Varying a minibinder against a SnoaL-like domain-containing protein

The binder covered a mostly helical surface of its target, a SnoaL-like domain-containing protein, where nonpolar valine, leucine, isoleucine and phenylalanine side chains lay among charged and polar ones. All structures and binding effects described here were inferred by computation, not observed in experiments.

Target sequence: MGLTAMESNLDIIRATYEGASEENVRNLLAALAPNATWTEAAGFPYAGTYTGPEAIIANVFQRLATEWIDYRAEVHTYLADGDRVAAFGVYSGTYRKTGKAMTATFAHLYRLKDGKIVSMEQYVDSAMVRQALVD

Starting binder, 87 residues: LSKFLKKIKKEVKKIVKDFLKKNPGATPLEVVNGLGGKVKKAVSSVKSYDDLAEMLLAAWNDAKADGDTAAATAISALTFRVAKKRQ

The predicted pose of the binder on its target:
Amino acid sequence: MGLTAMESNLDIIRATYEGASEENVRNLLAALAPNATWTEAAGFPYAGTYTGPEAIIANVFQRLATEWIDYRAEVHTYLADGDRVAAFGVYSGTYRKTGKAMTATFAHLYRLKDGKIVSMEQYVDSAMVRQALVD
Amino acid sequence: LSKFLKKIKKEVKKIVKDFLKKNPGATPLEVVNGLGGKVKKAVSSVKSYDDLAEMLLAAWNDAKADGDTAAATAISALTFRVAKKRQ
Repeated sequence: MGLTAMESNLDIIRATYEGASEENVRNLLAALAPNATWTEAAGFPYAGTYTGPEAIIANVFQRLATEWIDYRAEVHTYLADGDRVAAFGVYSGTYRKTGKAMTATFAHLYRLKDGKIVSMEQYVDSAMVRQALVD
Repeated sequence: LSKFLKKIKKEVKKIVKDFLKKNPGATPLEVVNGLGGKVKKAVSSVKSYDDLAEMLLAAWNDAKADGDTAAATAISALTFRVAKKRQ
């Protein structure tokens, strides 16, 4: 894997965070391999490993869109090496049921093959997220 | 759901059904690209984000109850696109 492929992988991942929300969604859907695995951390409310774009959307992104106000993932640092990209940042949002806001640090570890995301693993300060879920 | 929101839900479900009839096997990306604008227009009279989210979730639940996996997936992808933009 050369520098051009690593730069391309980084550009693919940046495009899922750095645009307008609508553009980020399109770019993520375009980048997901059909059998991509998406792992949400054990302490996160949507904990689990979901396979394929349909399951990822239904179990993670649809829930974020409907259960939270202004849920955002802002990346402040990327690291890329070969077929891996790591994104480090902060989530923010307000949980609808409680009206409680939170911020929580996260890392997303991607693996790509042939310019497609084949896996993502989430690491997150789940305590900060979970505090917003209860009154 | 209010009578108003039930009417909009019906319209969204019809739009999704008609699209999938013409585009069997459409991927989530193809749904977002092909239907995002139509659904956005159909829900434009729903002023409250909470009402929008509730109605779209109800449409998704209807598709799941019907065993219509393709429609459920389409509604999920549209919810992600449409509801997210209003945040």

The binder met this surface with its second, third and fourth helices. Each mutant was made from the best design so far, called the template, and compared with it.

Mutant 1. With proline 28 changed to isoleucine and serine 76 to histidine, predicted binding was worse. Binder Pro28, in helix 2, had rested against target Leu29, Glu54 and Ile57, while binder Ser76, in helix 4, had hydrogen-bonded to target Gln62. The mutant could not be placed reliably on the target. Either larger side chain may have crowded the interface, but their effects could not be separated, and neither was kept.

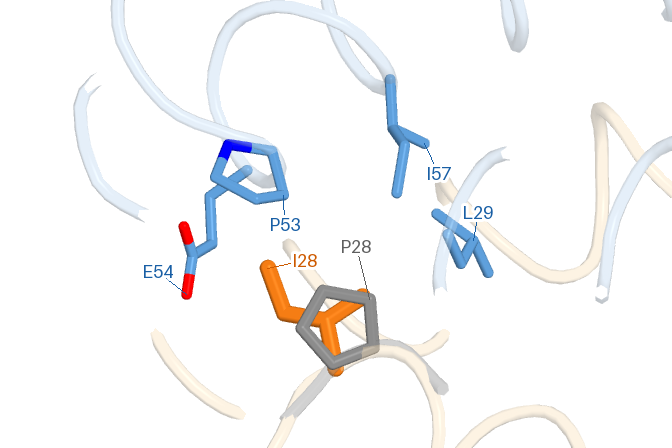
Proline 28 (gray) to isoleucine (orange), laid onto the earlier design's pose, with target Leu29, Pro53, Glu54 and Ile57 in blue. Here and below, any dashes link polar atoms that lie close in one sampled model; the discussion ignores those that don't recur across predictions.

Mutant 2. Phenylalanine 80 to methionine, computed against the template, came out negative for binding. The ring had projected from helix 4 onto target Val25 and Phe61. Methionine is also nonpolar, but slimmer and more flexible, so it may have filled this patch less well. The mutant's position was too uncertain to confirm that, and phenylalanine stayed.

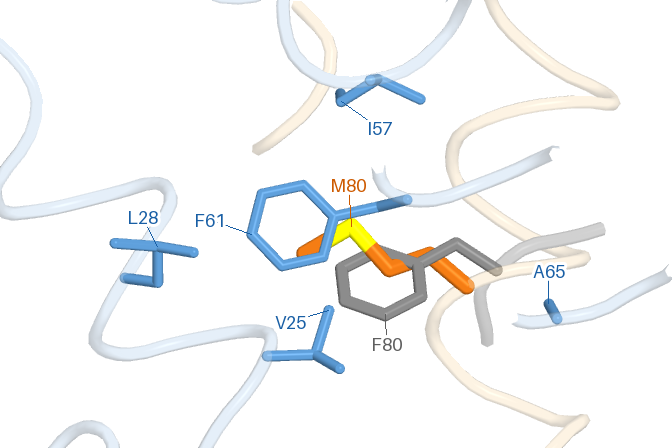
Phenylalanine 80 to methionine, with target Val25, Leu28, Ile57, Phe61 and Ala65.

Mutant 3. After the replacement of tyrosine 49 with isoleucine, predicted affinity was lower. The tyrosine, in helix 3, had hydrogen-bonded to the backbone of target Ala65. Isoleucine has no hydroxyl and branches close to its own backbone. Without a dependable model of the complex, it was unclear whether polarity or shape mattered, and the template was unchanged.

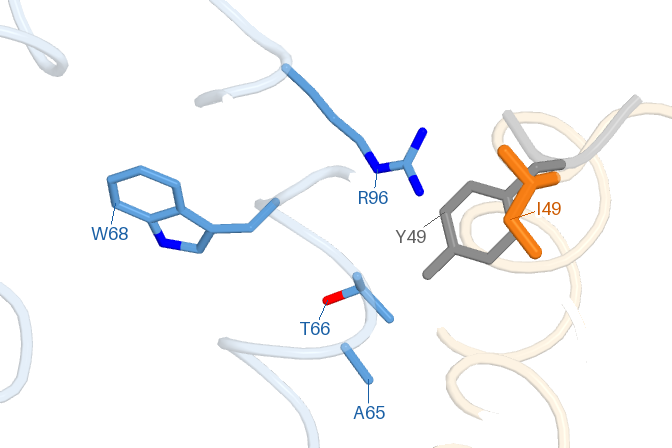
Tyrosine 49 to isoleucine, with target Ala65, Thr66, Trp68 and Arg96.

Mutant 4. Changing tyrosine 49 to threonine and serine 76 to phenylalanine was expected to weaken binding. Threonine was probably too short to reach the backbone of target Ala65, and phenylalanine put a bulky ring where serine had hydrogen-bonded to target Gln62. No trustworthy binding arrangement emerged, and neither replacement could be blamed alone. Both were dropped.

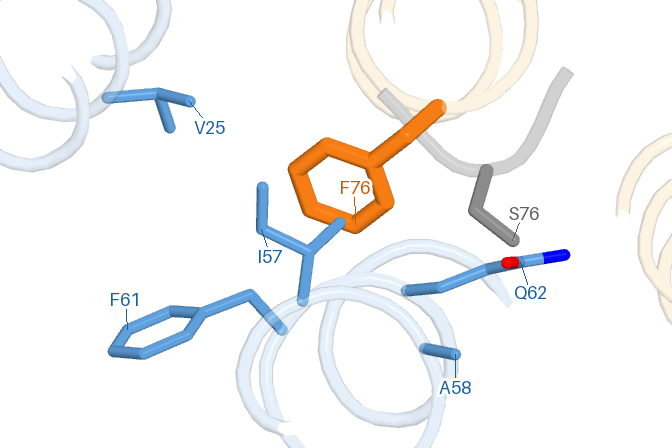
Serine 76 to phenylalanine, with target Val25, Ile57, Ala58, Phe61 and Gln62.

Mutant 5. With lysine 85 changed to threonine, modelled binding was better. The lysine, late in helix 4, had made no lasting contact, whereas threonine lay against target Tyr71. Binder Phe80 also reached target Leu29, and the backbone of binder Ala83 hydrogen-bonded to target Ser21. A short, uncharged side chain may have let this end of the helix settle closer. The mutant became the template.

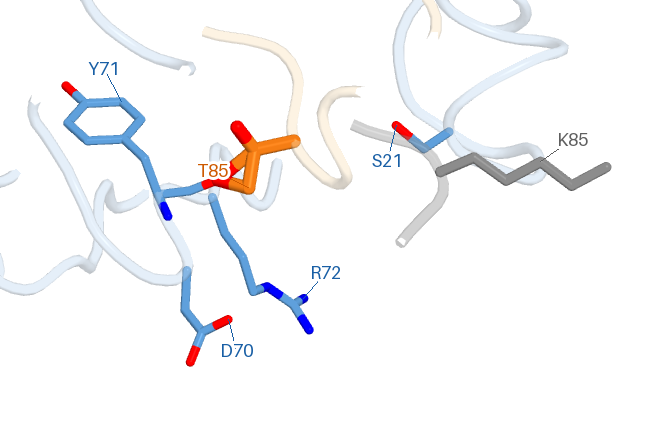
Lysine 85 to threonine, with the old binder laid onto the new pose beside target Ser21, Asp70, Tyr71 and Arg72.

Mutant 6. The computed effect of leucine 29 to isoleucine was negative for binding. Both side chains, in helix 2, touched target Arg26, Leu29 and Ala30, but elsewhere binder Ala53 lost contact with target Thr66. Isoleucine generally suits a helix less well and may have disturbed the fit, although the local contacts offered no explanation. Leucine was retained.

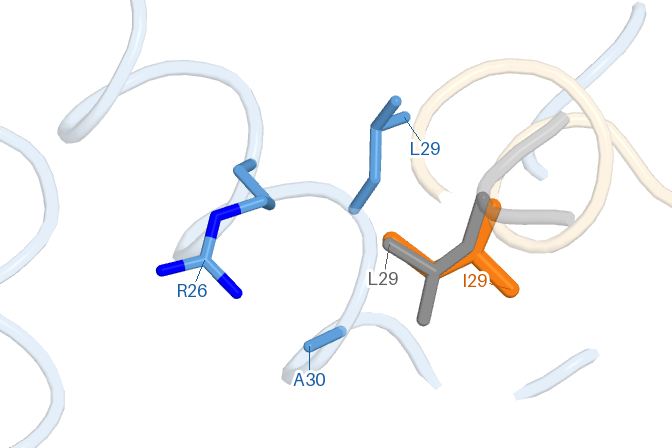
Binder leucine 29 to isoleucine, with target Arg26, Leu29 and Ala30.

Mutant 7. After arginine 86 was changed to leucine, predicted affinity was far lower. In this template, the arginine at the end of helix 4 had hydrogen-bonded to target Tyr110 and to the backbone and side chain of target Thr16, while lying along target Thr16, Tyr17 and Asn24. Leucine lacks that reach and polar tip, which probably explained the loss, though the mutant's placement was uncertain. Arginine stayed.

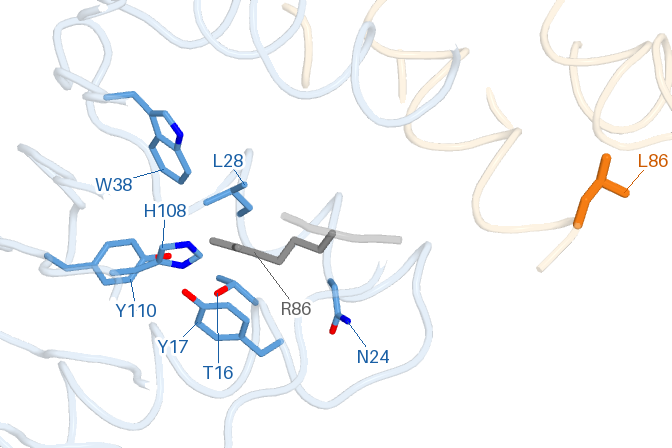
Arginine 86 to leucine, laid onto the earlier design's pose, with target residues including Thr16, Tyr17, Asn24 and Tyr110.

Mutant 8. Changing tyrosine 49 to aspartate and arginine 81 to phenylalanine was predicted to make binding far tighter. Binder Arg81, in helix 4, had formed a salt bridge with target Glu22 but sat near the like charge of target Arg26. Phenylalanine removed that repulsion and lay against target Glu22, Val25 and Arg26, plausibly using the carbon stems of the charged residues as a nonpolar surface. Binder Asp49 gave up the hydrogen bond to target Ala65, showing that bond to be dispensable here, and only grazed target Arg96. The whole binder also shifted. Its Leu57, Lys84 and Thr85 gained contacts with target Gln62, Val25 and Ser21, respectively. Its Pro28 left target Glu54, its Phe80 left target Leu29, and its Ser76 lost the hydrogen bond to target Gln62. Neither replacement was tried alone, so the credit belonged to the pair, and both entered the template.

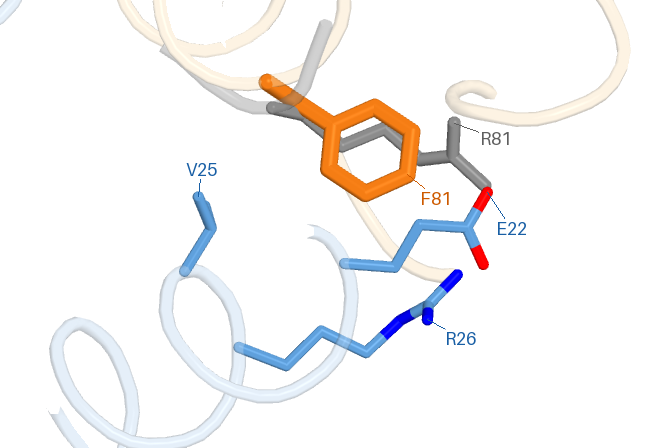
Arginine 81 to phenylalanine, with target Glu22, Val25 and Arg26.

Mutant 9. With glutamine 87 changed to arginine, predicted binding was essentially unaffected. This terminal residue had hydrogen-bonded to the backbone of target Asp70. Arginine instead lay against target Thr16, Tyr17 and Leu28 and hydrogen-bonded to target Tyr17 and Tyr110. Elsewhere, contacts with target Ser21 and Gln62 were rearranged, and packing was gained on target Glu22 but lost between binder Lys84 and target Val25. These exchanges apparently cancelled, and glutamine stayed.

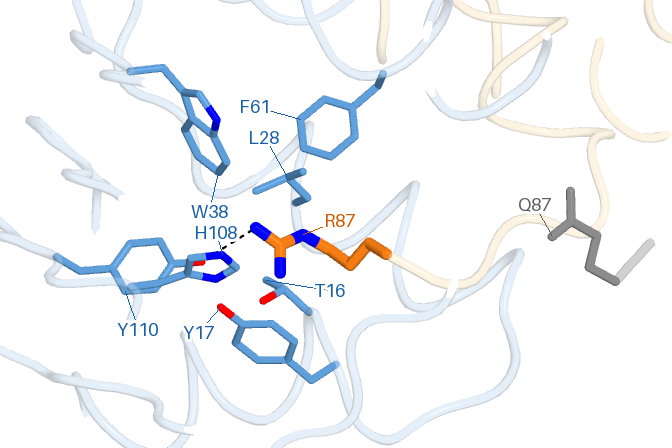
Glutamine 87 to arginine, with the old binder laid onto the new pose near target residues including Thr16, Tyr17, Leu28 and Tyr110.

Mutant 10. Lysine 84 to phenylalanine, computed against the template, came out positive for binding. The lysine, in helix 4, had touched target Val25 and hydrogen-bonded to the backbone of target Tyr71. The ring nestled against target Ala65 and Tyr71, and binder Gln87 gained contact with target Ile69. Burying a nonpolar ring in place of a charge probably outweighed the lost hydrogen bond. This mutant became the template.

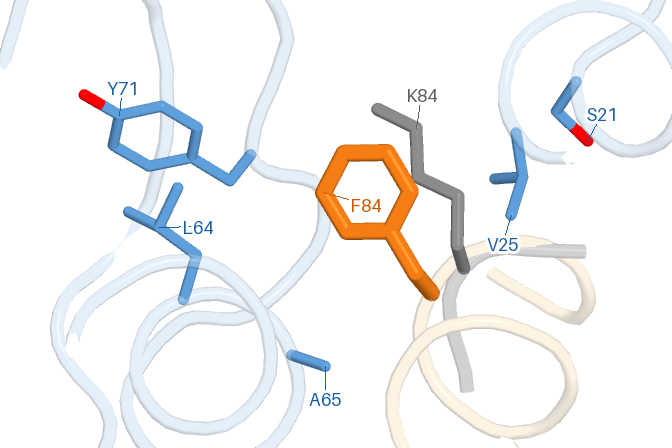
Lysine 84 to phenylalanine, with target Ser21, Val25, Leu64, Ala65 and Tyr71.

Mutant 11. After asparagine 33 was changed to aspartate, modelled affinity was about the same. A hydrogen bond from this helix 2 position to target Arg26 became a salt bridge. Charged groups pay a price for shedding water when they pair, which may have offset the added attraction. The replacement was not carried forward.

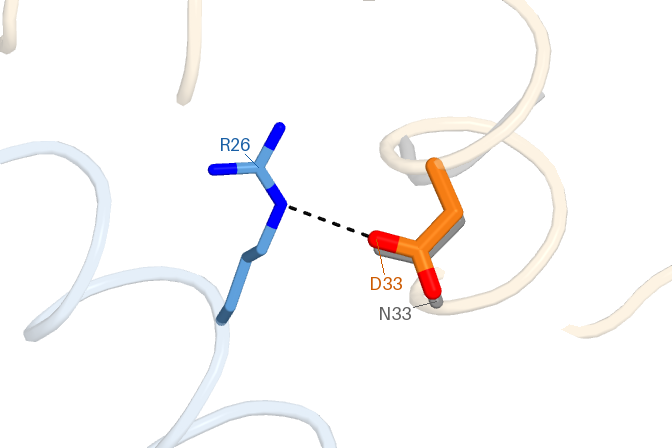
Asparagine 33 to aspartate, with target Arg26.

Mutant 12. Changing valine 32 to isoleucine was expected to make little difference to binding. Valine, in helix 2, had sat against target Leu29, while the larger isoleucine only brushed target Val25, Arg26 and Leu29. Binder Phe80 traded target Leu28 for Ile57. The extra carbon seemed to redistribute packing without improving it, and valine stayed.

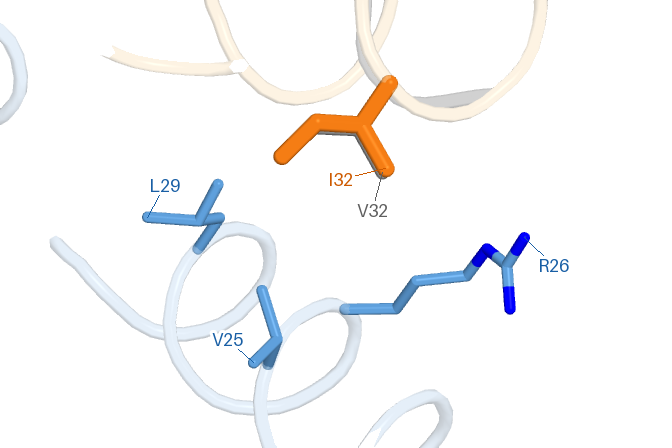
Valine 32 to isoleucine, with target Val25, Arg26 and Leu29.

Mutant 13. With tryptophan 60 changed to leucine, predicted binding was about unchanged. Either side chain reached from helix 3 to target Gln62, and binder Phe80 picked up target Ile57. The large ring therefore appeared unnecessary for this contact, but leucine offered no advantage and was not adopted.

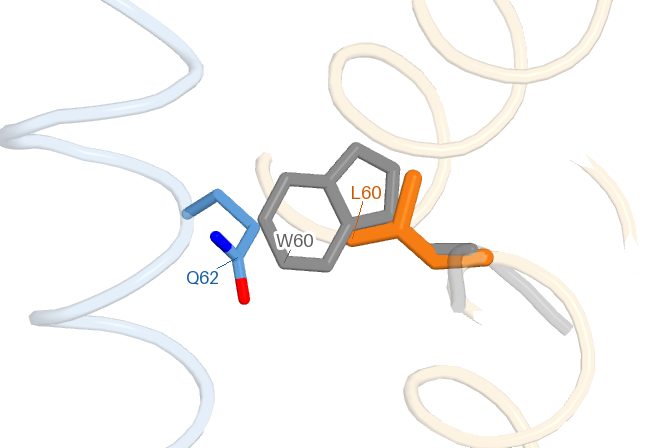
Tryptophan 60 to leucine, with target Gln62.

Mutant 14. The computed outcome of alanine 77 to glutamine was flat for binding. Alanine, in helix 4, had scarcely reached target Ile57. Glutamine made fuller contact with it, as did binder Phe80. Setting a polar side chain against a nonpolar one may have cost as much as the packing gained. The template kept alanine.

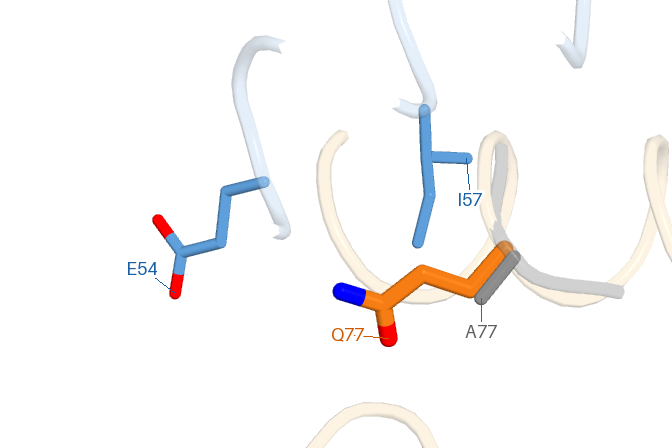
Alanine 77 to glutamine, with target Glu54 and Ile57.

Mutant 15. After phenylalanine 81 was changed to tyrosine and threonine 85 to phenylalanine, predicted affinity was lower. Binder Tyr81 kept the old ring's partners and added a hydrogen bond to target Arg26. Binder Thr85 had touched target Ser21 and Glu22, but its successor kept only the latter. Binder Gln87 lost target Ile69, while binder Phe80 gained target Ile57. Bulk at position 85 may have unsettled the binder's tail, though the new hydroxyl could also have carried a cost. Both replacements were dropped.

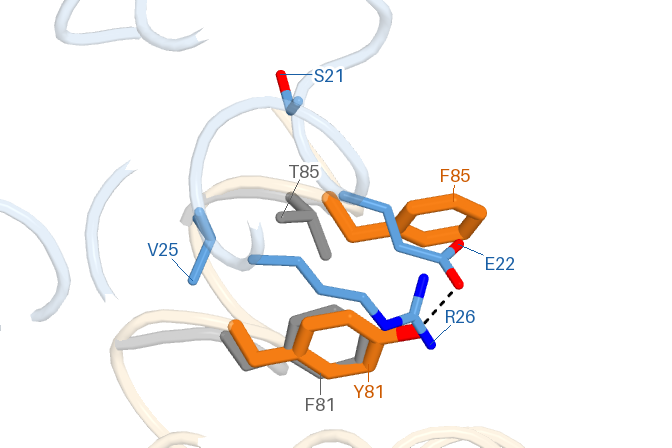
Phenylalanine 81 to tyrosine and threonine 85 to phenylalanine, with target Ser21, Glu22, Val25 and Arg26.

Mutant 16. Changing lysine 40 to tyrosine was predicted to leave binding much as it was. A salt bridge from helix 2 to target Glu22 gave way to a hydrogen bond with the same residue, and binder Phe80 gained target Leu29. The glutamate seemed equally suited to a charged or a neutral donor. Lysine was retained.

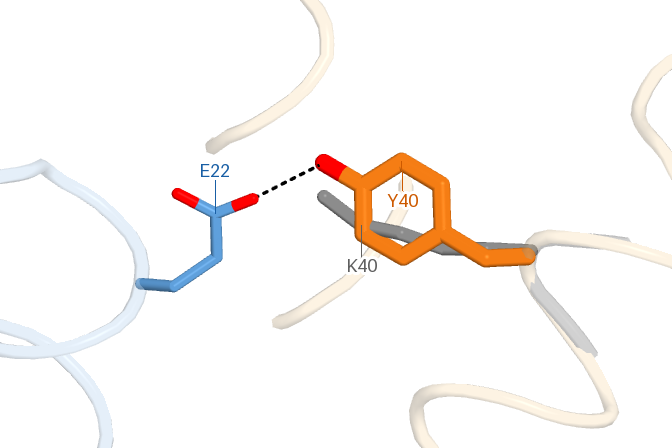
Lysine 40 to tyrosine, with target Glu22.

Mutant 17. With phenylalanine 80 changed to tryptophan and phenylalanine 81 to alanine, modelled binding was worse. Tryptophan kept target Val25, Leu28 and Phe61 and added target Leu29 and Ile57, but alanine held only target Val25, abandoning target Glu22 and Arg26. Binder Val32 moved from target Leu29 to Arg26, and binder Thr79 and Ala83 lost target Gln62 and Ala65, respectively. The missing ring, crowding by the larger one, or both could have been responsible. Neither replacement was kept.

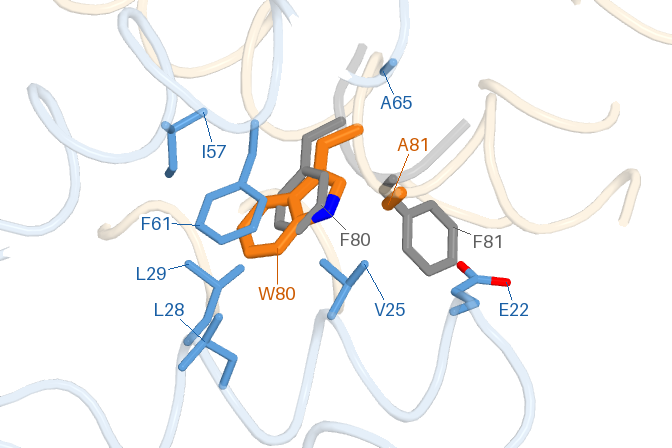
Phenylalanine 80 to tryptophan and phenylalanine 81 to alanine, with target residues including Glu22, Val25, Leu28, Leu29, Ile57 and Phe61.

The best design was mutant 10, which carried tyrosine 49 to aspartate, arginine 81 to phenylalanine, lysine 84 to phenylalanine and lysine 85 to threonine. It was predicted to bind far better than the start, and its interface was modelled with confidence.

Final sequence: LSKFLKKIKKEVKKIVKDFLKKNPGATPLEVVNGLGGKVKKAVSSVKSDDDLAEMLLAAWNDAKADGDTAAATAISALTFFVAFTRQ

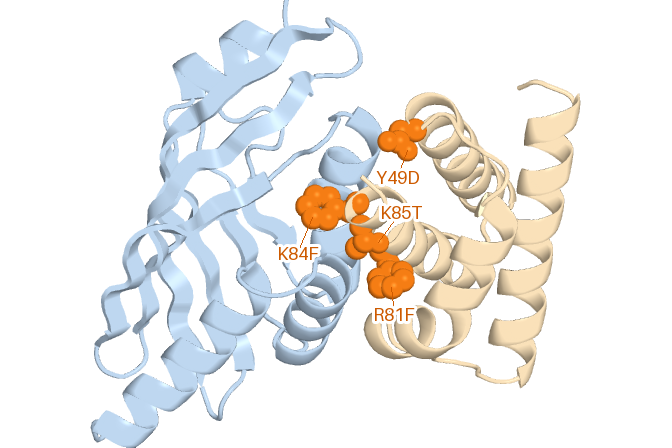
The final complex, with the target in pale blue, the binder in pale orange and the side chains that differ from the start as orange spheres.

Against this target, the predictions favored an aromatic face on helix 4: binder Phe80 on target Val25, Leu28 and Phe61, binder Phe81 across target Glu22, Val25 and Arg26, and binder Phe84 against target Ala65 and Tyr71. The gain from binder Phe81 was seen only together with binder Asp49. The predictions also favored a small, neutral threonine at binder position 85 and leucine over isoleucine at 29. Arginine was strongly preferred to leucine at 86, although that comparison preceded the shift in pose.

Around this core, binder Asn33, Lys40 and Asp50 supplied polar partners for target Arg26, Glu22 and Arg96, respectively. The alternatives tried at binder positions 32, 33, 40, 60, 77 and 87 were tolerated without predicted gain, even when they added contacts. The predictions argued against methionine at 80, isoleucine at 49, and the pairs that put bulk at 76 or 85 or enlarged the ring at 80 while removing the one at 81.